Target, a cyclic nucleotide-binding domain-containing protein from Limnohabitans: MSSTFDEIKLEEGQILFKAGEPADKLYFIQSGTIRMADKNTGAVFATLKEGDSFGEQAMLQGGIRGATALAGEGTVLLEITAEGLRGLLKTASPILTAVFEAMMLQQNMQNALRTKA

Starting nanobody: QVQLVESGGGLVQAGGSLRLSCAASGNIYNYSAIGWYRQTPGSQRELVATITWNRNSNAGNTNYVDSVKGRFTISGDNAKNTVYLQMSSLKPEDTAVYYCNLDDFNAEEEKVYDYWGQGTQVTVSS

The two are predicted to dock like this:
Amino acid sequence: MSSTFDEIKLEEGQILFKAGEPADKLYFIQSGTIRMADKNTGAVFATLKEGDSFGEQAMLQGGIRGATALAGEGTVLLEITAEGLRGLLKTASPILTAVFEAMMLQQNMQNALRTKA
Amino acid sequence: QVQLVESGGGLVQAGGSLRLSCAASGNIYNYSAIGWYRQTPGSQRELVATITWNRNSNAGNTNYVDSVKGRFTISGDNAKNTVYLQMSSLKPEDTAVYYCNLDDFNAEEEKVYDYWGQGTQVTVSS
């Protein structure tokens, strides 16, 4: 765990990243919540909770954050760089790596359509 | 209610340096994120640099777009309620109006409010 993922503790209301920033890390919610706020309106449109992961834009070339992420109370994340995750995937299975990357590309396209590319 | 005043813009030769300042009407650490953006005529405002506060580091987390990384530094001075953008190795393509931005999260409304200054012109001649 500690050799691959870093533990990050956040205060309530703390911004993890702002929409428009370059994406280079992915996150898994170990406890607490992450609110996602729209880049144009500022309104929170999703709340992610324990067991959810996010930040997949980091796996794509030129990926940027599509939303602003804010921590809720008691939020602890596990953090991994995109490079680190690619390394793990290569050792697991080439087929699973290819599927994961295709799924991430498809999700990035869907997010761009929702928030205007 | 939040007021922002940018200063420090001007005309500078390529390779030169400028420091932009953004004076805020309140304690800058009361805001969730602070950033600098820039805009040229006919284009959308683009992100340049952000600073967000992370208690674990005792310092703000900074992020930069690739085109300015290594040349620009964002920082804050809480005693002066001011955020700075130190720009060095300036290029003609850095010519733009630069805007300071503050984000303030309202937990009751579940909404991020953003505030903008009026902008300061930076012109880099070749």
């Amino acid at each position: 765990m500690s050799s691959t993922f870093d533990e990050i503790k956040l205060e309530e209301g703390q911004i993890l990243f702002k929409a428009g920033e370059p994406a280079d890390k992915l996150y898994f919610i170990q406890s607490g919540t992450i609110r996602m706020a729209d880049k144009n309106t500022g309104a929170v449109f999703a709340t992610l909770k324990e067991g959810d992961s996010f930040g997949e834009q980091a796996m794509l070339q030129g990926g940027i954050r599509g939303a602003t992420a804010l921590a809720g109370e008691g939020t602890v994340l596990l953090e991994i760089t995109a490079e680190g995750l690619r390394g793990l995937l290569k050792t697991a299975s080439p087929i699973l790596t290819a599927v994961f990357e295709a799924m991430m590309l498809q999700q990035n396209m869907q997010n761009a359509l929702r928030t205007k590319a | 209610q939040v007021q922002l005043v940018e200063s420090g813009g001007g005309l500078v030769q390529a390779g030169g340096s400028l420091r932009l300042s953004c004076a805020a009407s309140g304690n800058i650490y009361n805001y969730s994120a602070i950033g600098w953006y820039r805009q040229t005529p006919g284009s959308q405002r683009e992100l340049v640099a952000t600073i967000t506060w992370n208690r674990n580091s005792n310092a703000g987390n900074t992020n930069y777009v690739d085109s300015v990384k290594g040349r620009f530094t964002i920082s804050g001075d809480n005693a002066k309620n001011t955020v700075y953008l130190q720009m060095s190795s300036l290029k003609p393509e850095d010519t733009a109006v630069y805007y300071c931005n503050l984000d303030d999260f309202n937990a009751e409304e579940e909404k991020v409010y953003d505030y903008w200054g009026q902008g300061t012109q930076v012109t880099v001649s070749s």

The site centred on the target's stretch from E11 to P22, mostly loop, together with strand residues R35 and L70 and the loop from K39 to V44. The nanobody, numbered sequentially rather than by an antibody scheme, met it with all three CDRs and part of its framework. Nothing was assayed; all structures and effects on binding were model predictions. Each mutant was built on the reference, the best design up to that point.

The first mutant combined Y31D and I34M, at CDR1 positions with no steady contact, and N56K in CDR2, where asparagine had grazed target K9. It was predicted to bind more strongly than the start and became the reference, keeping all three substitutions. K56 packed against target E11 and made a backbone hydrogen bond with it, while binder R55 lost its salt bridge there. Lysine plausibly suited this acidic spot, though no substitution was tested alone.

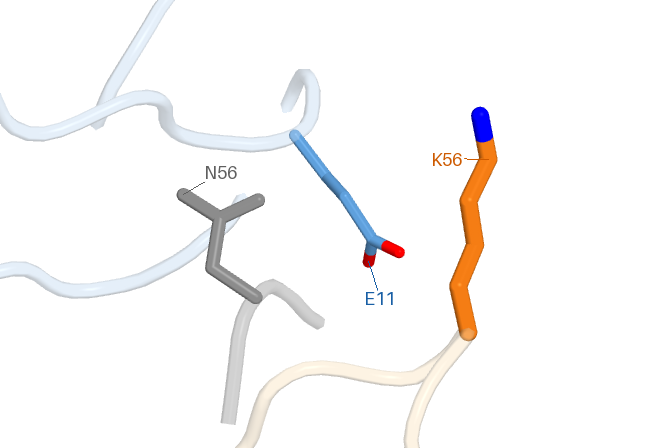
N56K beside target E11, with the old binder laid onto the new pose, the old side chain gray, the new one orange and target residues blue. The close-ups each come from a single predicted structure, whose polar contacts are dashed; the text goes by what most predictions agree on, which may be fewer bonds.

Next came K56H, at that contact with target E11, and K111Y in CDR3, where lysine had rested on target G42. The result was a looser predicted binder than the reference. H56 kept the lysine's contacts, and Y111 spread over target T41 to A43, hydrogen bonding to the T41 backbone. Losses elsewhere, at target E11 and E21, may have outweighed these gains.

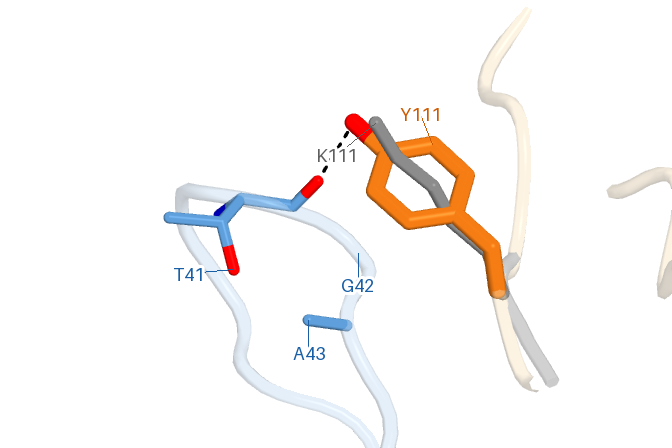
K111Y with target T41, G42 and A43.

F105V shrank a CDR3 side chain lying on target G13 and L70, and K111E reversed the charge beside target G42. Predicted binding fell sharply. V105 kept both contacts and added target I15, but E111 hardly reached G42, and binder E110 lost its backbone pairing with target V44. A second acid beside E110 may have unsettled the loop.

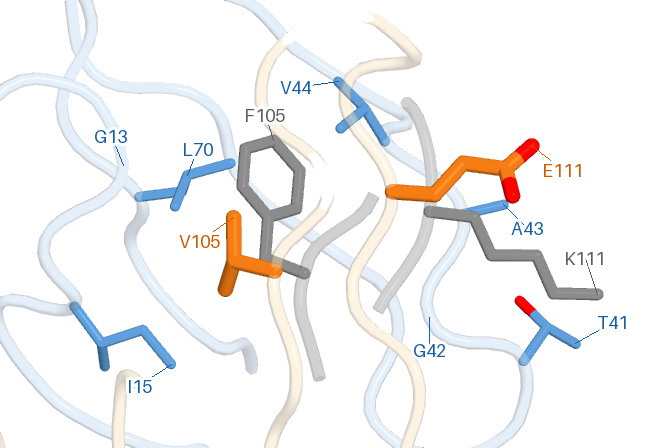
F105V and K111E with target G13, I15, T41 to V44 and L70.

T50D, N54G and D103F replaced, respectively, a threonine touching target K18 and E21, an asparagine on target E11 and Q14, and an aspartate salt-bridged to K18. They left a weaker predicted binder. D50 formed its own bridge to K18 but sat close to the like-charged E21, G54 made little contact, and F103 packed on target I15 and K18 without offering a charge. Any of these could have contributed.

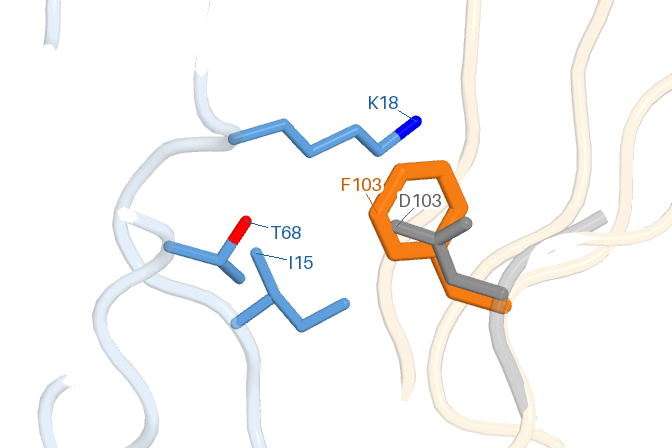
D103F with target I15, K18 and T68.

D103L took away that same bridge to target K18, and K111F replaced the lysine on target G42. This mutant was predicted to bind far more weakly than the reference. No reliable pose emerged, so its contacts could not be read, but leaving K18 without its acidic partner was a plausible cost.

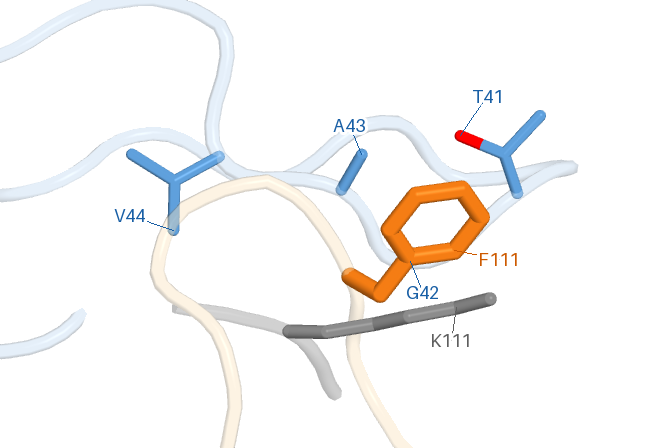
K111F near target T41 to V44, with the mutant laid onto the earlier design's pose.

R55S altered a CDR2 residue with a backbone hydrogen bond to target E11, while F105W enlarged the ring on target G13 and L70. The modelled binding was about as tight as the reference's. S55 added a hydrogen bond to E11 and W105 reached target R35 and V44, but binder E110 lost its salt bridge to R35. Gains and losses may have cancelled.

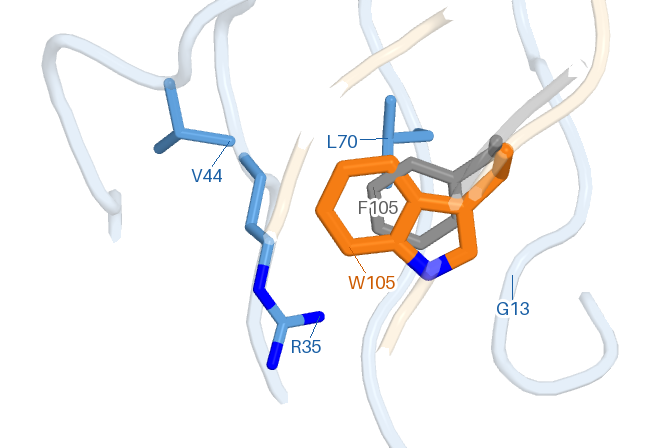
F105W with target G13, R35, V44 and L70.

F105V, at the contact with target G13 and L70, was then paired with D114E, at a CDR3 position lacking steady contact. Predicted binding rose, and both substitutions entered the reference. V105 again added target I15, as did binder D103, while E114 only brushed target K39. The compact valine seemed to fit this hydrophobic patch, which pointed to K111E as the likelier liability in the earlier pairing.

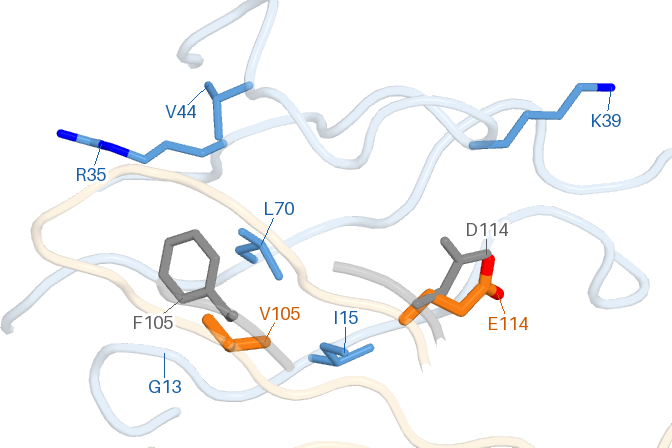
F105V and D114E with target G13, I15, R35, K39, V44 and L70.

R55Y changed a residue bonded to target E11, while D103R and E110W removed the acids bridging to target K18 and R35. Together they left a far weaker predicted binder, with no dependable pose. Two salt bridges were forfeited at once, and an arginine facing K18 would probably have been repelled.

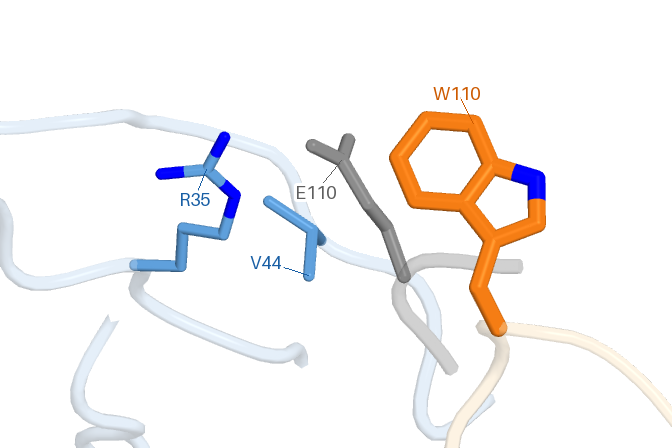
E110W near target R35 and V44, with the mutant laid onto the earlier design's pose.

T52A, A107G and V112G trimmed side chains that had packed on target I15, E12 and L70, respectively; V112 had also paired its backbone with target G42. The mutant was predicted to bind much more weakly and could not be placed with confidence. Less packing and two flexible glycines in CDR3 were possible causes.

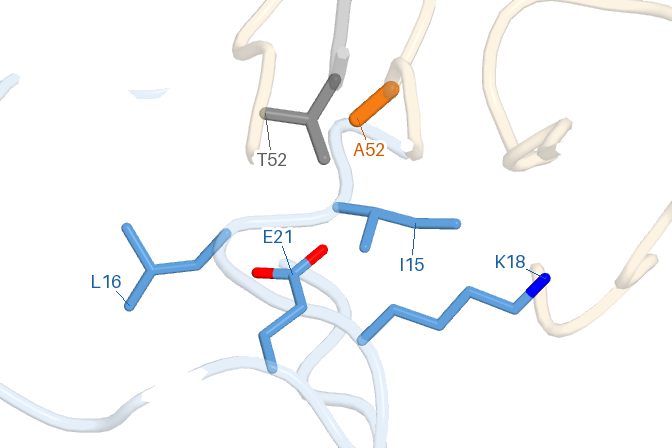
T52A with target I15, L16, K18 and E21.

D104N changed a residue with no steady contact, V105F restored the ring where valine touched target G13, I15 and L70, and K111R replaced a lysine now only skimming the target's T41 loop. The result was a looser predicted binder. R111 hydrogen bonded to the T41 backbone, but F105 missed I15, binder Y37 lost its bond to target K18, and binder D31 approached the like-charged target E11. The fit appeared to have shifted unfavorably.

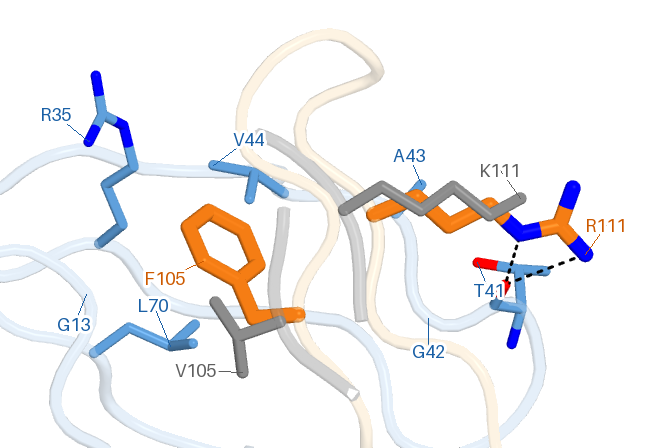
V105F and K111R with target G13, R35, T41 to V44 and L70.

S32L and A33I enlarged two small CDR1 residues, the first touching target G13 and I15 and the second target K18, while S57R changed a residue without steady contact. Predicted binding dropped steeply, and no trustworthy pose was found. The larger CDR1 side chains may have crowded the interface, and leucine could not supply serine's hydroxyl for hydrogen bonding.

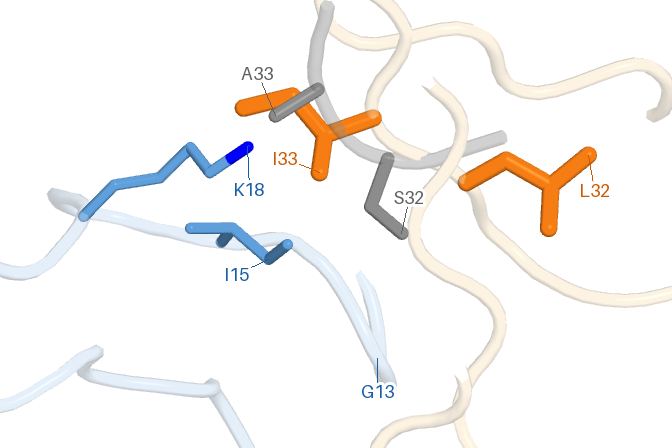
A33I and S32L with target G13, I15 and K18.

N30K altered a residue grazing target E12 and G13, S57T one with no steady contact, and A107L one resting on E12. They left a binder predicted to be about as good as the reference. L107 added contact with G13, while K30 and T57 engaged no further. This edge of the site apparently had room for bulk without rewarding it.

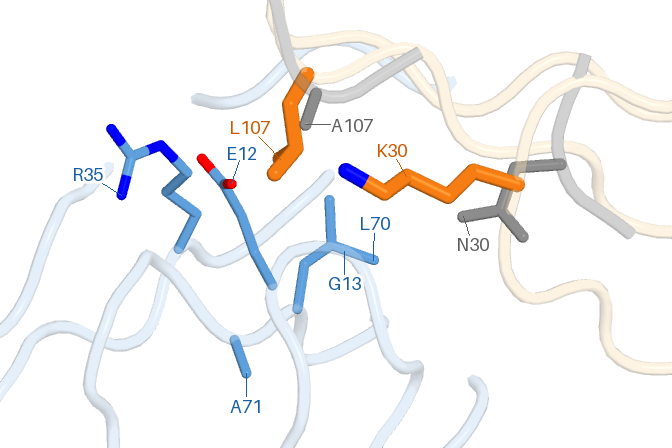
A107L and N30K with target E12, G13, R35, L70 and A71.

S57T and A107L were also evaluated with D31Y; of the three old residues, only A107 had steadily touched the target, at E12. This mutant was predicted to bind about as strongly as the reference. L107 reached target G13 and R35, but binder V105 lost G13, suggesting a trade between neighbours. Y31 and T57 made no steady contact.

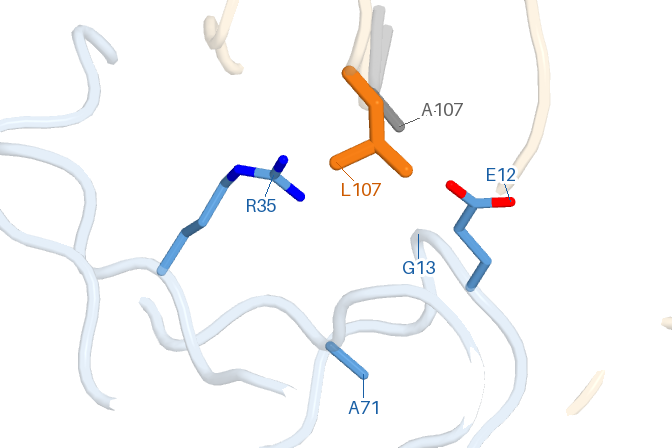
A107L with target E12, G13, R35 and A71.

N30L, S57R and E114R changed peripheral residues: N30 had grazed target E12 and G13, S57 had no steady partner, and E114 had brushed target K39. The outcome was a much looser predicted binder. R114 hydrogen bonded to the K39 backbone but brought positive charge close to target K18, a likely penalty. L30 and R57 made no steady contact, although both mutants carrying S57R fared very poorly, so it could not be cleared.

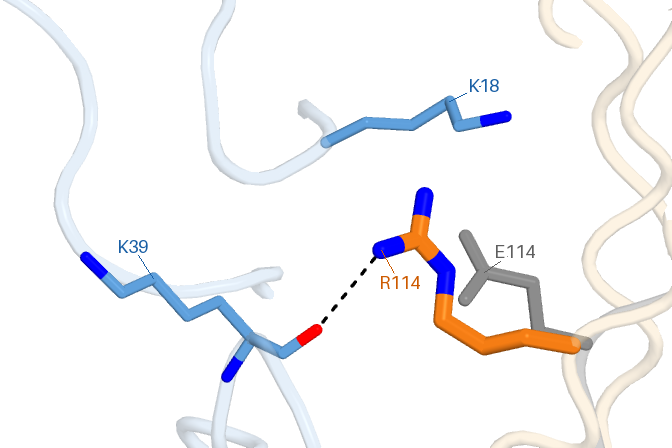
E114R with target K18 and K39.

T52S and V105F changed two residues that packed on target I15, the valine also touching G13 and L70. Predicted binding declined. S52 still packed on I15 and bonded to its backbone, but F105 lay on target R35 and L70, away from G13 and I15. This second return to phenylalanine supported valine as the better fit, although neither tested it alone.

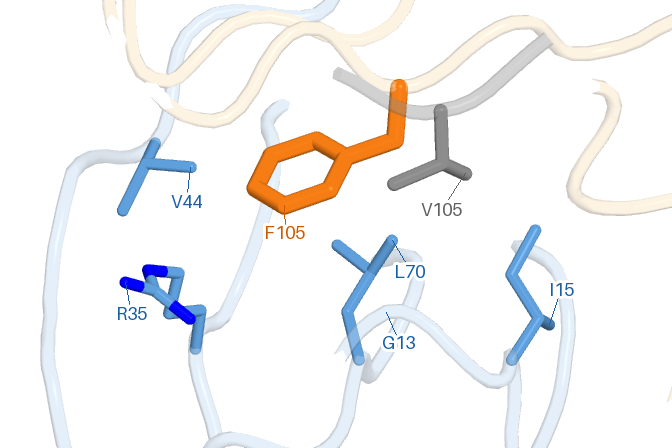
V105F with target G13, I15, R35, V44 and L70.

R55S, at the backbone bond to target E11, was combined with D103E, which lengthened the acid touching target I15 and K18. They left a far weaker predicted binder. E103 kept the salt bridge, but S55 scarcely met E11, and packing on target G20 and E21 was reduced. Since R55S had been tolerated in another mutant, the longer acid was the likelier cause, perhaps by displacing its neighbours.

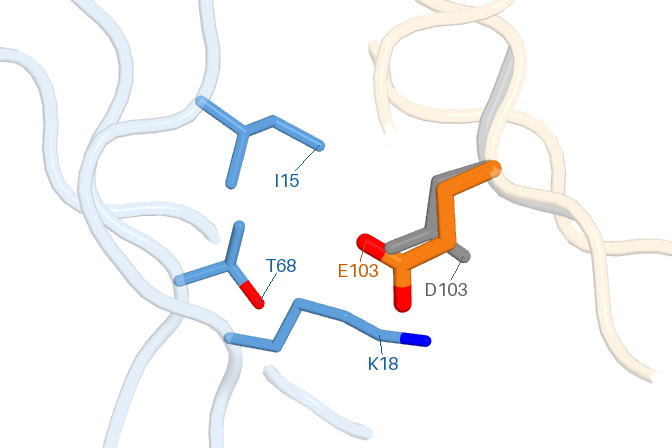
D103E with target I15, K18 and T68.

N101Y, E110Y and E114Y replaced residues that had, respectively, hydrogen bonded to target K18, bridged to target R35 while pairing with V44, and brushed target K39. The mutant was predicted to bind about as strongly as the reference. Y110 hydrogen bonded to R35 and kept the backbone pairing, Y114 covered target K39 to G42, and Y101 packed on K18. The added surface may have offset the lost salt bridge and two lost hydrogen bonds to K18.

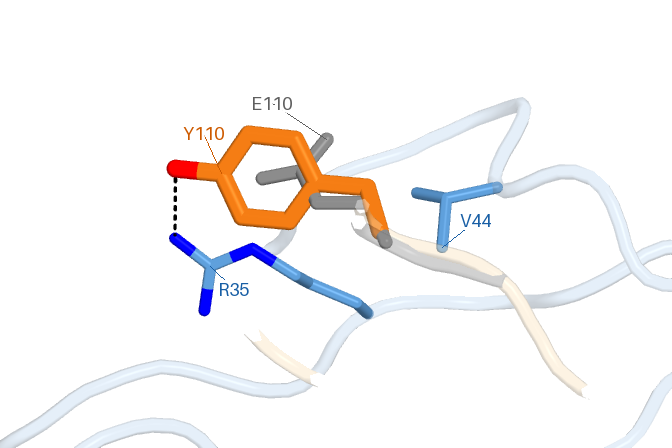
E110Y with target R35 and V44.

The best design overall carried Y31D, I34M, N56K, F105V and D114E. It was predicted to bind far better than the start, with moderate confidence in its modelled interface.

Final nanobody: QVQLVESGGGLVQAGGSLRLSCAASGNIYNDSAMGWYRQTPGSQRELVATITWNRKSNAGNTNYVDSVKGRFTISGDNAKNTVYLQMSSLKPEDTAVYYCNLDDVNAEEEKVYEYWGQGTQVTVSS

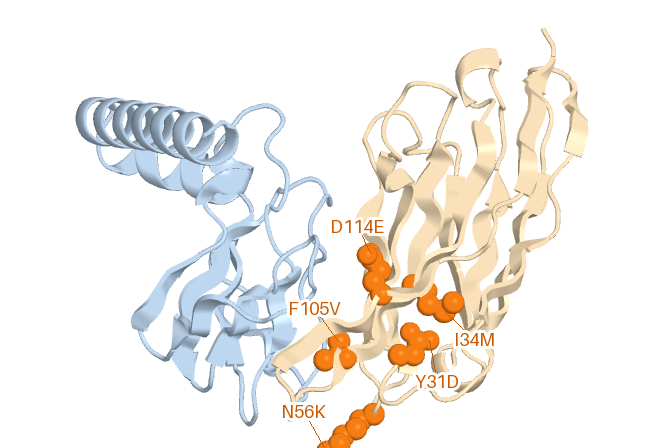
The whole final complex, with the target pale blue, the binder pale orange and side chains that differ from the start as orange spheres.

Against this target, the predictions favored a polar cradle for target K18, built from binder Y37, N101 and above all a short acid at 103; every mutant that replaced D103 lost ground. They also favored neutral hydrogen-bonding residues, binder T50 and N63, at target E21, and compact side chains, binder S32, A33, T52 and V105, around target I15 and K18. Binder V105 and V112 covered target L70, and K56 lay against target E11. In CDR3, positions 110 and 112 paired their backbones with target V44 and G42, and an acid or possibly a tyrosine at 110 served target R35.

Because the substitutions came in groups, the cautions remained inferences. The predictions argued against positive charge near target K18, an acid near target E21 or at binder position 111, bulk at 32 and 33, and glycines at 107 and 112. Extra contacts at the rim were not enough to improve predicted binding, and often came with losses elsewhere in the interface.